Target, the Asn/Gln amidotransferase domain-containing protein from Pentapetalae: MFLDITADIFVIIVDRSEIEKMVDKVLADNPEQLKQYRGGKTKLQGYFAGQVMKASKGKANPKLLNQILLEKLNTET
Starting binder, a nanobody: QVQLQESGGGLVQPGGSLRLSCAASGSDYEPDLMGWYRQVPGKERELVATILSDGSEIFADSARGRFTISRGNAKNTVYLQMNNLKPEDTAVYYCWSFDYYDPDGATWGQGTQVTVSS

Predicted structure:
């Protein structure tokens, strides 16, 4: 039937668009850090991941979060 | 490459306490996020607690008020103090850190068993 697997999936934030929104907000809220990242301080990727994890209350999927961060951090404006 | 080593698990009675330790090692590693997930057999891993480099803490609702997380003086060590343990806290506890070099975005320890039973 509707085994517990489906219910467990809905508890975890696996929706890419929700994580994208959180990443966009974190980057917008931390312009100095973003400038430093793009100037070569690539270890700040961990800092941004931490801010998104706080916003998601720890529910963001780390694999998806990392993919989205890399995409958005390296996108030219 | 980062490596994580957990310790401190064991068998404890309901209402008891345990302290888990996790040490991170690796070249130039200072993780911004370290913490703990747990896994009950047959279920997915779930967050217990995470601590950030700025000292911010994230707790699952089930852990809030009973567990504390702290970072050691050597910034590569994290502790989980678990108080008022209940049978539903029985699980394998995994230390984890965010690892943007890893395709899975995370590095995991081997796990330590915590068993809470009367």
């Amino acid at each position: 039937m509707f085994l517990d697997i489906t219910a467990d999936i809905f508890v975890i934030i696996v929706d890419r668009s929700e994580i994208e929104k959180m990443v966009d907000k974190v980057l917008a809220d931390n312009p100095e850090q973003l400038k430093q990242y793009r100037g070569g301080k690539t270890k700040l990727q961990g800092y941004f991941a931490g801010q998104v994890m706080k916003a998601s209350k720890g529910k963001a999927n780390p694999k998806l979060l990392n993919q989205i961060l890399l995409e958005k951090l390296n996108t030219e404006t | 490459q980062v490596q994580l080593q957990e310790s401190g698990g064991g068998l404890v009675q309901p209402g008891g306490s345990l302290r888990l330790s996790c040490a991170a090692s690796g070249s130039d590693y200072e993780p911004d996020l370290m913490g703990w997930y747990r896994q009950v057999p047959g279920k997915e891993r779930e967050l217990v607690a995470t601590i950030l480099s700025d000292g911010s803490e994230i707790f699952a609702d089930s852990a809030r008020g009973r567990f504390t997380i702290s970072r050691g003086n050597a910034k590569n060590t994290v502790y989980l103090q678990m108080n008022n343990l209940k049978p539903e806290d029985t699980a394998v506890y995994y230390c984890w850190s965010f690892d943007y070099y890893d395709p899975d975005g995370a590095t995991w320890g081997q796990g330590t068993q915590v068993t809470v039973s009367s």

Residues are numbered sequentially along each chain as shown. Everything said here about structure or binding comes from computational prediction, not from measurement.

The site on the target combines two surfaces. One is helical and runs from T42 to N66, with small residues (G46, A49, G50) beside M53, P62 and the lysines K54 and K63. The other is made of loops: an N-terminal stretch rich in hydrophobic side chains (L3, I9, F10, V11) and the turn K57, G58, K59. In the starting model, binder L33 sits against target A49, G50 and M53, while L52 and I58 cover the region around K54. Binder D54 and D104 form salt bridges with target K54 and K63, and F98 and Y100 reach A49, Q45 and N66. This starting binder is the first baseline.

The first mutant combines I58F in CDR2 with Y100T in CDR3. I58 contacts target M53, K54 and K57; Y100 lies against Q45 and hydrogen-bonds through its backbone to N66. Relative to the baseline, the pair is predicted to make the interaction with the target far weaker. The model gives no reliable placement, so the contacts cannot explain the drop or divide it between the edits. The baseline stands.

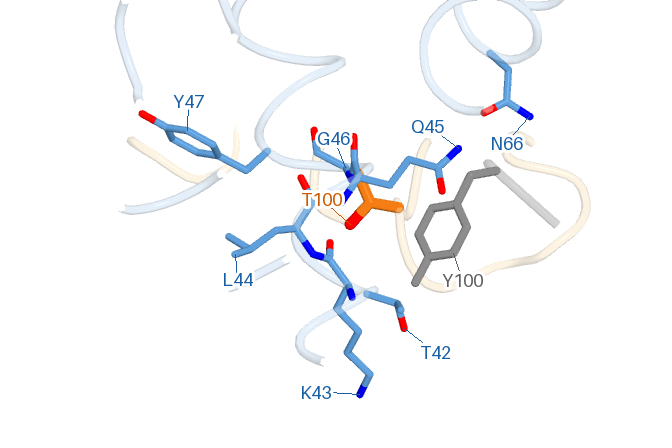
Close-up of Y100T laid onto the earlier design's pose, with the old side chain gray, the new one orange and target residues including Q45 and N66 blue. Here and below, any dashes link polar atoms that lie close in one sampled model; the discussion ignores those that don't recur across predictions.

The second mutant carries D54G and S56G, both in CDR2. D54 forms a salt bridge with target K54, and S56 hydrogen-bonds to the same lysine. Scoring the double edit suggests far poorer binding to the target. No dependable pose emerges, but glycine has no side chain with which to engage a lysine, and losing both partners of K54 probably contributes. The baseline is kept.

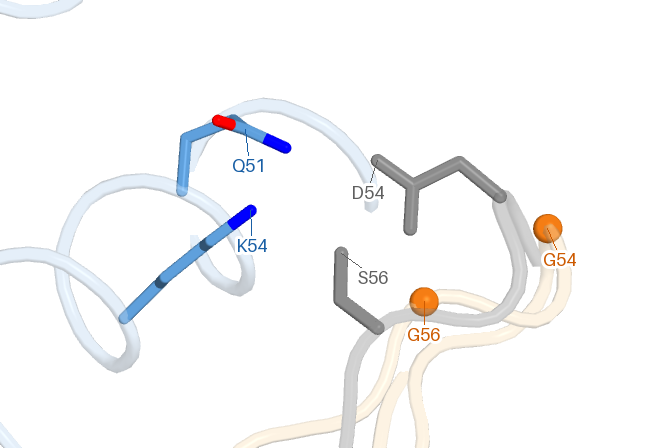
Close-up of D54G and S56G, with target residues Q51 and K54.

The third mutant pairs I58F with Y101Q. I58 has the contacts described above, while Y101 in CDR3 makes no steady contact with the target. The variant behaves in the model as a compromised binder, so it is set aside. F58 touches target K54, K57 and G58 but no longer M53. The pose shifts: W96 gains P62, while S56 loses K54 and D104 loses its backbone hydrogen bond with K63. The lost polar contacts with the two lysines may outweigh what the ring gains.

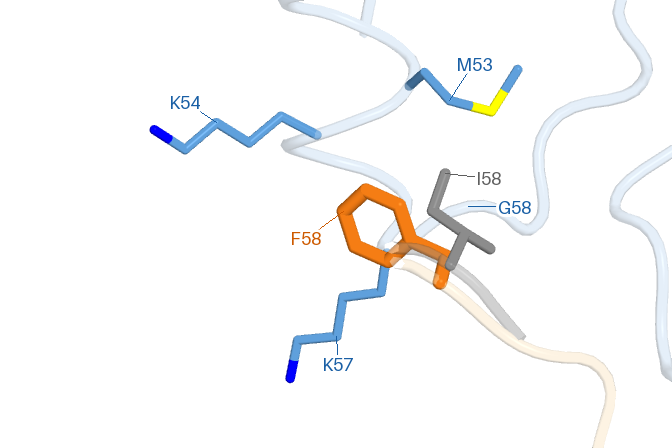
Close-up of I58F, with the old binder laid onto the new pose and target residues M53, K54, K57 and G58.

The fourth mutant joins L52F in CDR2 to D104Y in CDR3. L52 rests on target G50 and K54; D104 is bound to K63 by a salt bridge and a backbone hydrogen bond. Carrying both edits, the binder forms a predicted interaction with the target that is far weaker than that of the baseline, which remains in place. The pose is unreliable. Tyrosine cannot replace the negative charge facing K63, a plausible cost, though the share due to L52F is unknown.

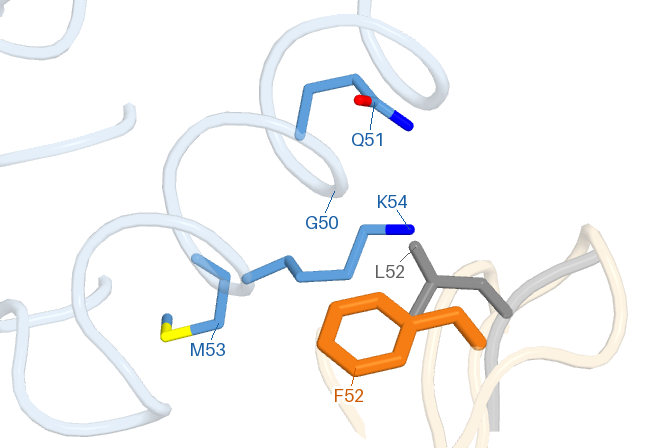
Close-up of L52F, with target residues G50, Q51, M53 and K54.

The fifth mutant tests I58F alone, again replacing the isoleucine that touches target M53, K54 and K57. For this binder, the edit is predicted to hinder binding, and it is not carried forward. No trustworthy contacts can be read for F58. The bulkier ring may not fit among its neighbors as they stand.

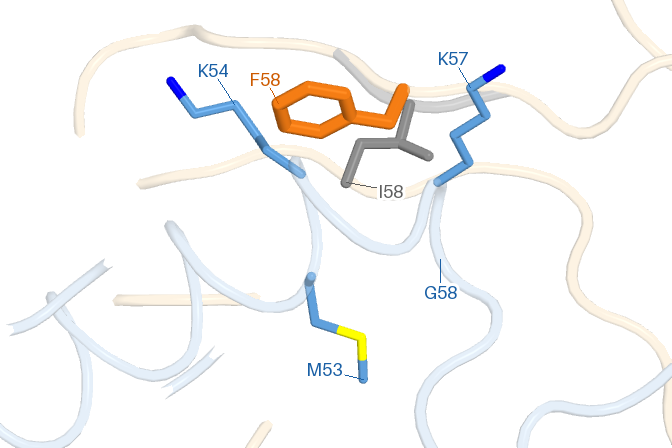
Close-up of I58F laid onto the earlier design's pose, with target residues M53, K54, K57 and G58.

The sixth mutant combines S56D, I58F and Y100T. The three original residues contact, in turn, K54; M53, K54 and K57; and Q45 and N66 on the target. Relative to the baseline, the triple edit is predicted to make the interaction far weaker, and the baseline is unchanged. The pose is again too uncertain to interpret. I58F is already unfavorable alone, but the contributions of the other two edits cannot be separated here.

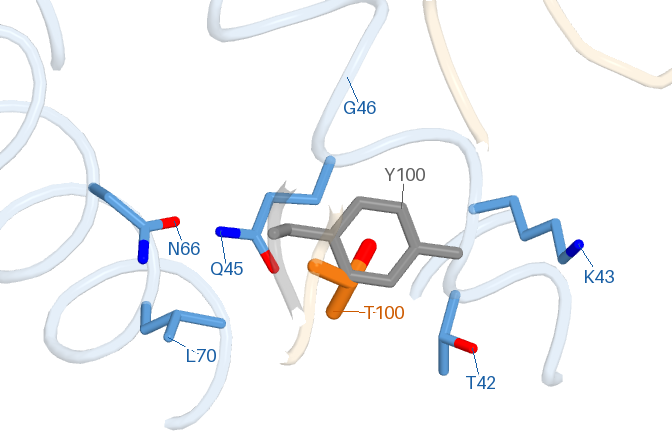
Close-up of Y100T, with target residues including Q45, G46 and N66.

The seventh mutant isolates S56D, at the serine that hydrogen-bonds to target K54. Scoring it suggests essentially unchanged binding to the target, and the baseline is retained. D56 now forms a salt bridge with K54, and W96, F98 and Y100 gain contacts with P62, G46 and K43. Since binder D54 already pairs with K54, a second acid may add little.

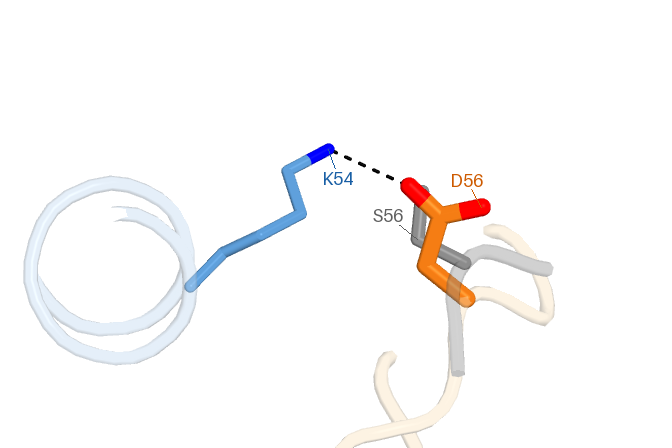
Close-up of S56D, with target residue K54.

The eighth mutant carries L33F in CDR1, E57T in CDR2 and Y100T in CDR3. L33 covers target A49, G50 and M53, E57 has no steady contact, and Y100 engages Q45 and N66. The variant behaves in the model as an improved binder and becomes the new baseline. F33 keeps the contacts of L33 and adds P62; T100 makes backbone hydrogen bonds to both Q45 and N66. In a shifted pose, F98 exchanges A49 for K63, Y101 reaches T42, and D104 loses its backbone bond with K63. The broader hydrophobic reach of F33 may help, but the gain belongs to the three edits together.

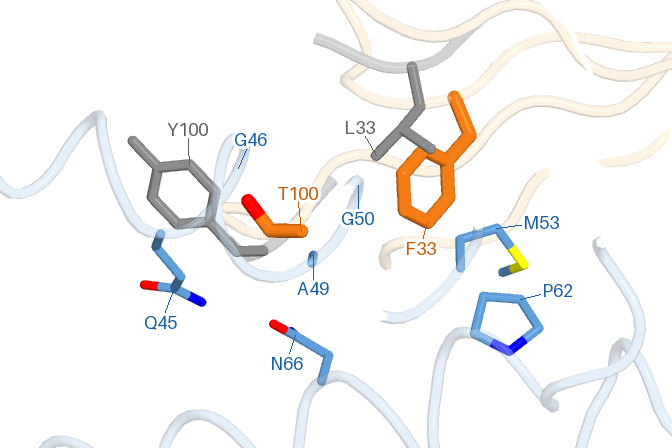
Close-up of L33F and Y100T, with target residues including Q45, A49, M53, P62 and N66.

The ninth mutant is D32N, in CDR1, where the aspartate has only marginal contact with target G46. Carrying D32N, the binder forms a predicted interaction with the target that is far weaker than that of the baseline, so the aspartate stays. N32 keeps the same marginal contact, and the main recorded loss is that of Y101 against T42. These contacts do not explain so large a drop.

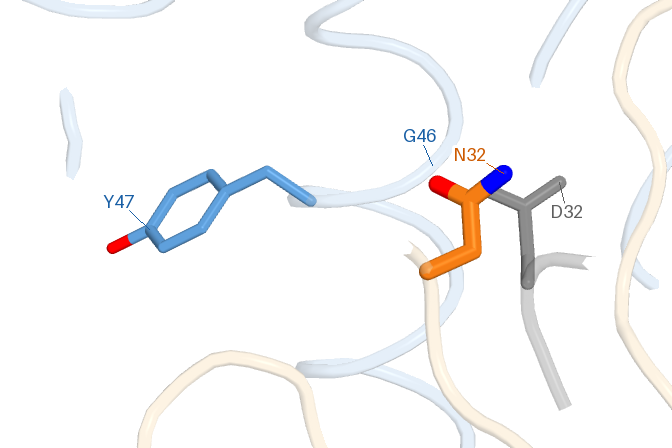
Close-up of D32N, with target residues G46 and Y47.

The tenth mutant is Y101Q, tested alone. In the current baseline, the Y101 side chain hydrogen-bonds to the backbone of target T42 and K43 and lies against T42, K43 and Q45. For this binder, the edit is predicted to help binding, and it is carried forward. Q101 bonds to the backbone of T42 and to Q45, while D32 regains G46 and the T100 side chain bonds to the backbone of G46. An amide side chain suits this polar patch, which may account for the gain.

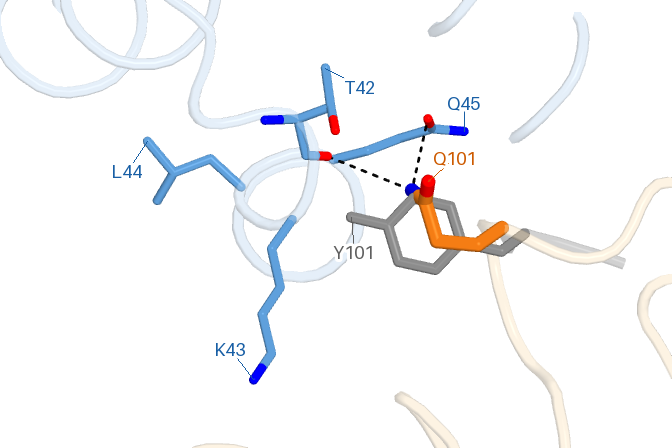
Close-up of Y101Q, with target residues T42, K43, L44 and Q45.

The eleventh mutant pairs L52V with I58F. L52 touches target G50 and K54; I58 touches M53, K54 and G58. Relative to the baseline, the pair is predicted to make the interaction with the target stronger, and it becomes the new baseline. V52 now meets M53, and F58 covers K54, K57 and G58. The pose shifts: F33 contacts P62 and Y37 engages V11, while D32 and T100 lose G46 and L47 loses G58. The smaller valine may make room for the ring at position 58, though L52V is never tested alone.

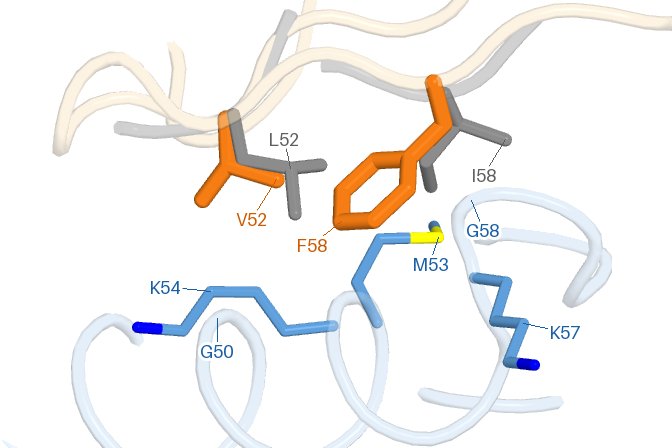
Close-up of L52V and I58F, with the old binder laid onto the new pose and target residues G50, M53, K54, K57 and G58.

The twelfth mutant is A106S, in CDR3, where the alanine touches target F10. Scoring it suggests roughly unchanged binding to the target, and the baseline is kept. S106 has no steady contact, and Y37 loses F10 and V11, but D32 and T100 regain G46. These gains and losses may offset each other.

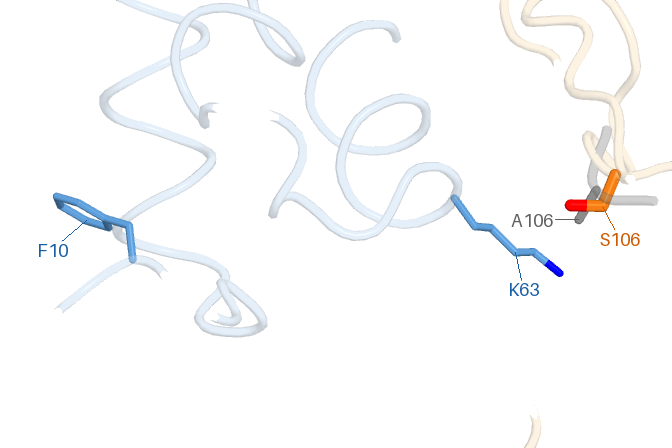
Close-up of A106S, with target residues F10 and K63.

The thirteenth mutant is T100A. T100 makes backbone hydrogen bonds to target Q45 and N66, and also lies against both. The variant behaves in the model as a severely compromised binder, and the threonine is retained. A100 keeps both backbone bonds but loses its other contact with N66; F33 loses P62 and Y37 loses V11. Alanine's smaller side chain may leave N66 poorly covered, though the listed changes look modest for so large an effect.

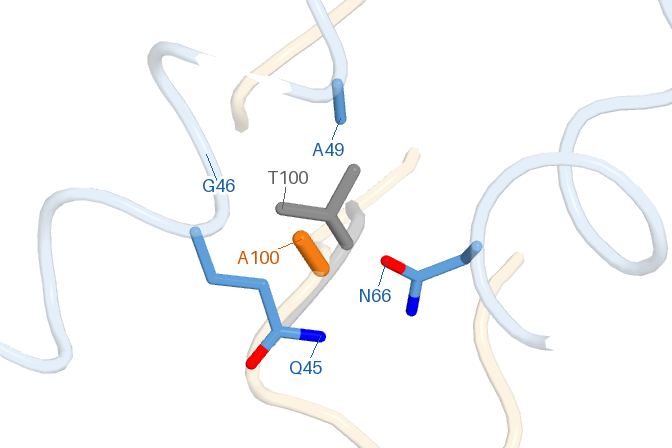
Close-up of T100A, with target residues Q45, G46, A49 and N66.

The fourteenth mutant combines F58T with F98M. F58 covers target K54, K57 and G58, and F98 touches F10, P62, K63 and N66. Carrying both edits, the binder forms a predicted interaction with the target that is far weaker than that of the baseline, which stays. No pose is reliable enough to assign contacts. Removing two aromatic rings at once may cost too much contact surface, but neither loss is isolated.

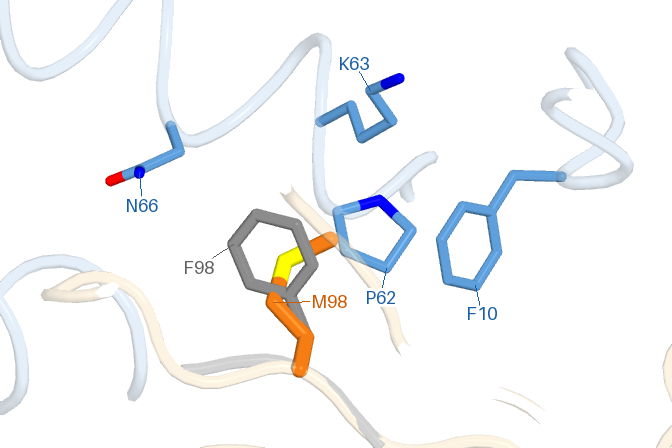
Close-up of F98M laid onto the earlier design's pose, with target residues F10, P62, K63 and N66.

The fifteenth mutant carries S56G and F58R. S56 lies against target K54, and F58 against K54, K57 and G58. For this binder, the pair is predicted to hinder binding severely, and the baseline is again kept. The new contacts cannot be trusted, but arginine places a positive charge near two lysines, where repulsion is likely.

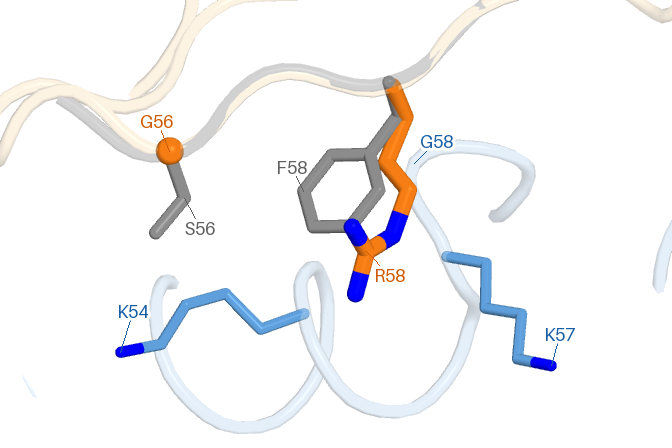
Close-up of F58R and S56G laid onto the earlier design's pose, with target residues K54, K57 and G58.

The sixteenth mutant combines S56Q, F98V and Q101N. S56 touches target K54, F98 spans F10, P62, K63 and N66, and the Q101 side chain hydrogen-bonds to the backbone of T42. Relative to the baseline, the three edits are predicted to make the interaction with the target far weaker, and they are not adopted. The pose is unresolved. Valine is smaller than phenylalanine and lacks its ring, which may cost contact at position 98, but the edits cannot be ranked.

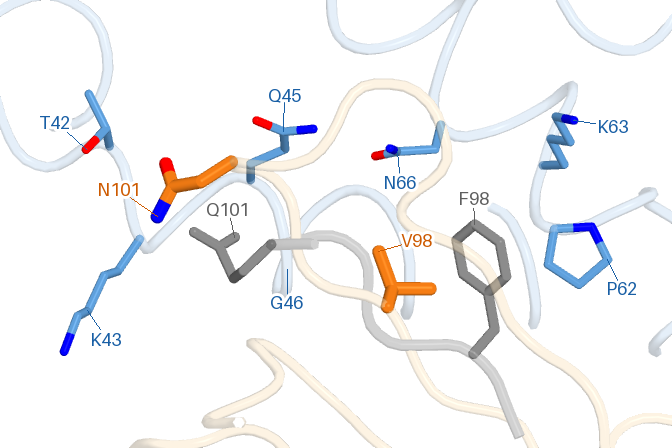
Close-up of F98V and Q101N, with target residues including T42, Q45, P62, K63 and N66.

The best design overall is therefore the L52V and I58F mutant, which also carries L33F, E57T, Y100T and Y101Q. It is predicted to bind far better than the starting binder.

Final binder: QVQLQESGGGLVQPGGSLRLSCAASGSDYEPDFMGWYRQVPGKERELVATIVSDGSTFFADSARGRFTISRGNAKNTVYLQMNNLKPEDTAVYYCWSFDTQDPDGATWGQGTQVTVSS

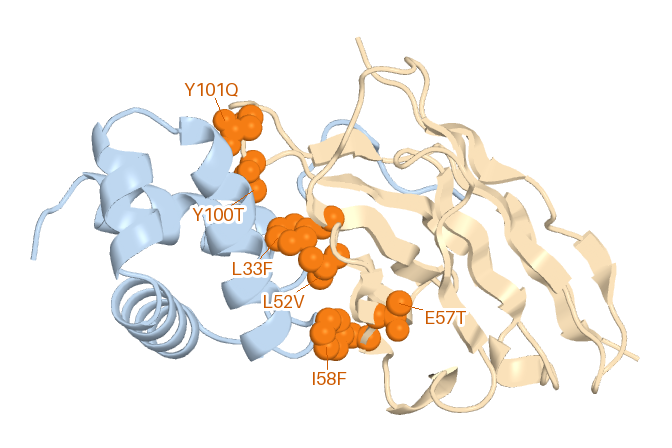
The whole final complex, with the target pale blue, the binder pale orange and the side chains that differ from the start shown as orange spheres.

The predictions favor a binder that covers the target's hydrophobic patches with aromatic side chains and meets its polar helix with small or amide ones. F33 spans A49 to P62, and F98 and W96 cover F10 and P62. Both replacements of F98, by methionine and by valine, fall in failing combinations, so keeping the ring is the cautious choice. Framework residues Y37, R45, Y94 and W108 add contacts along the N-terminal stretch.

Near K54, the predictions favor keeping D54, whose loss is tested only together with that of S56. Position 56 accepts serine or aspartate about equally; glycine and glutamine appear there only in failing combinations. Phenylalanine at 58 is unfavorable alone in the starting binder but part of a gain beside V52, so these two positions are best chosen together. A positive charge at 58 is best avoided.

At the polar end of the helix, threonine at 100 is clearly preferred to alanine, and glutamine at 101 to tyrosine. D32 is worth keeping although its contacts do not show why, while position 106 tolerates either alanine or serine.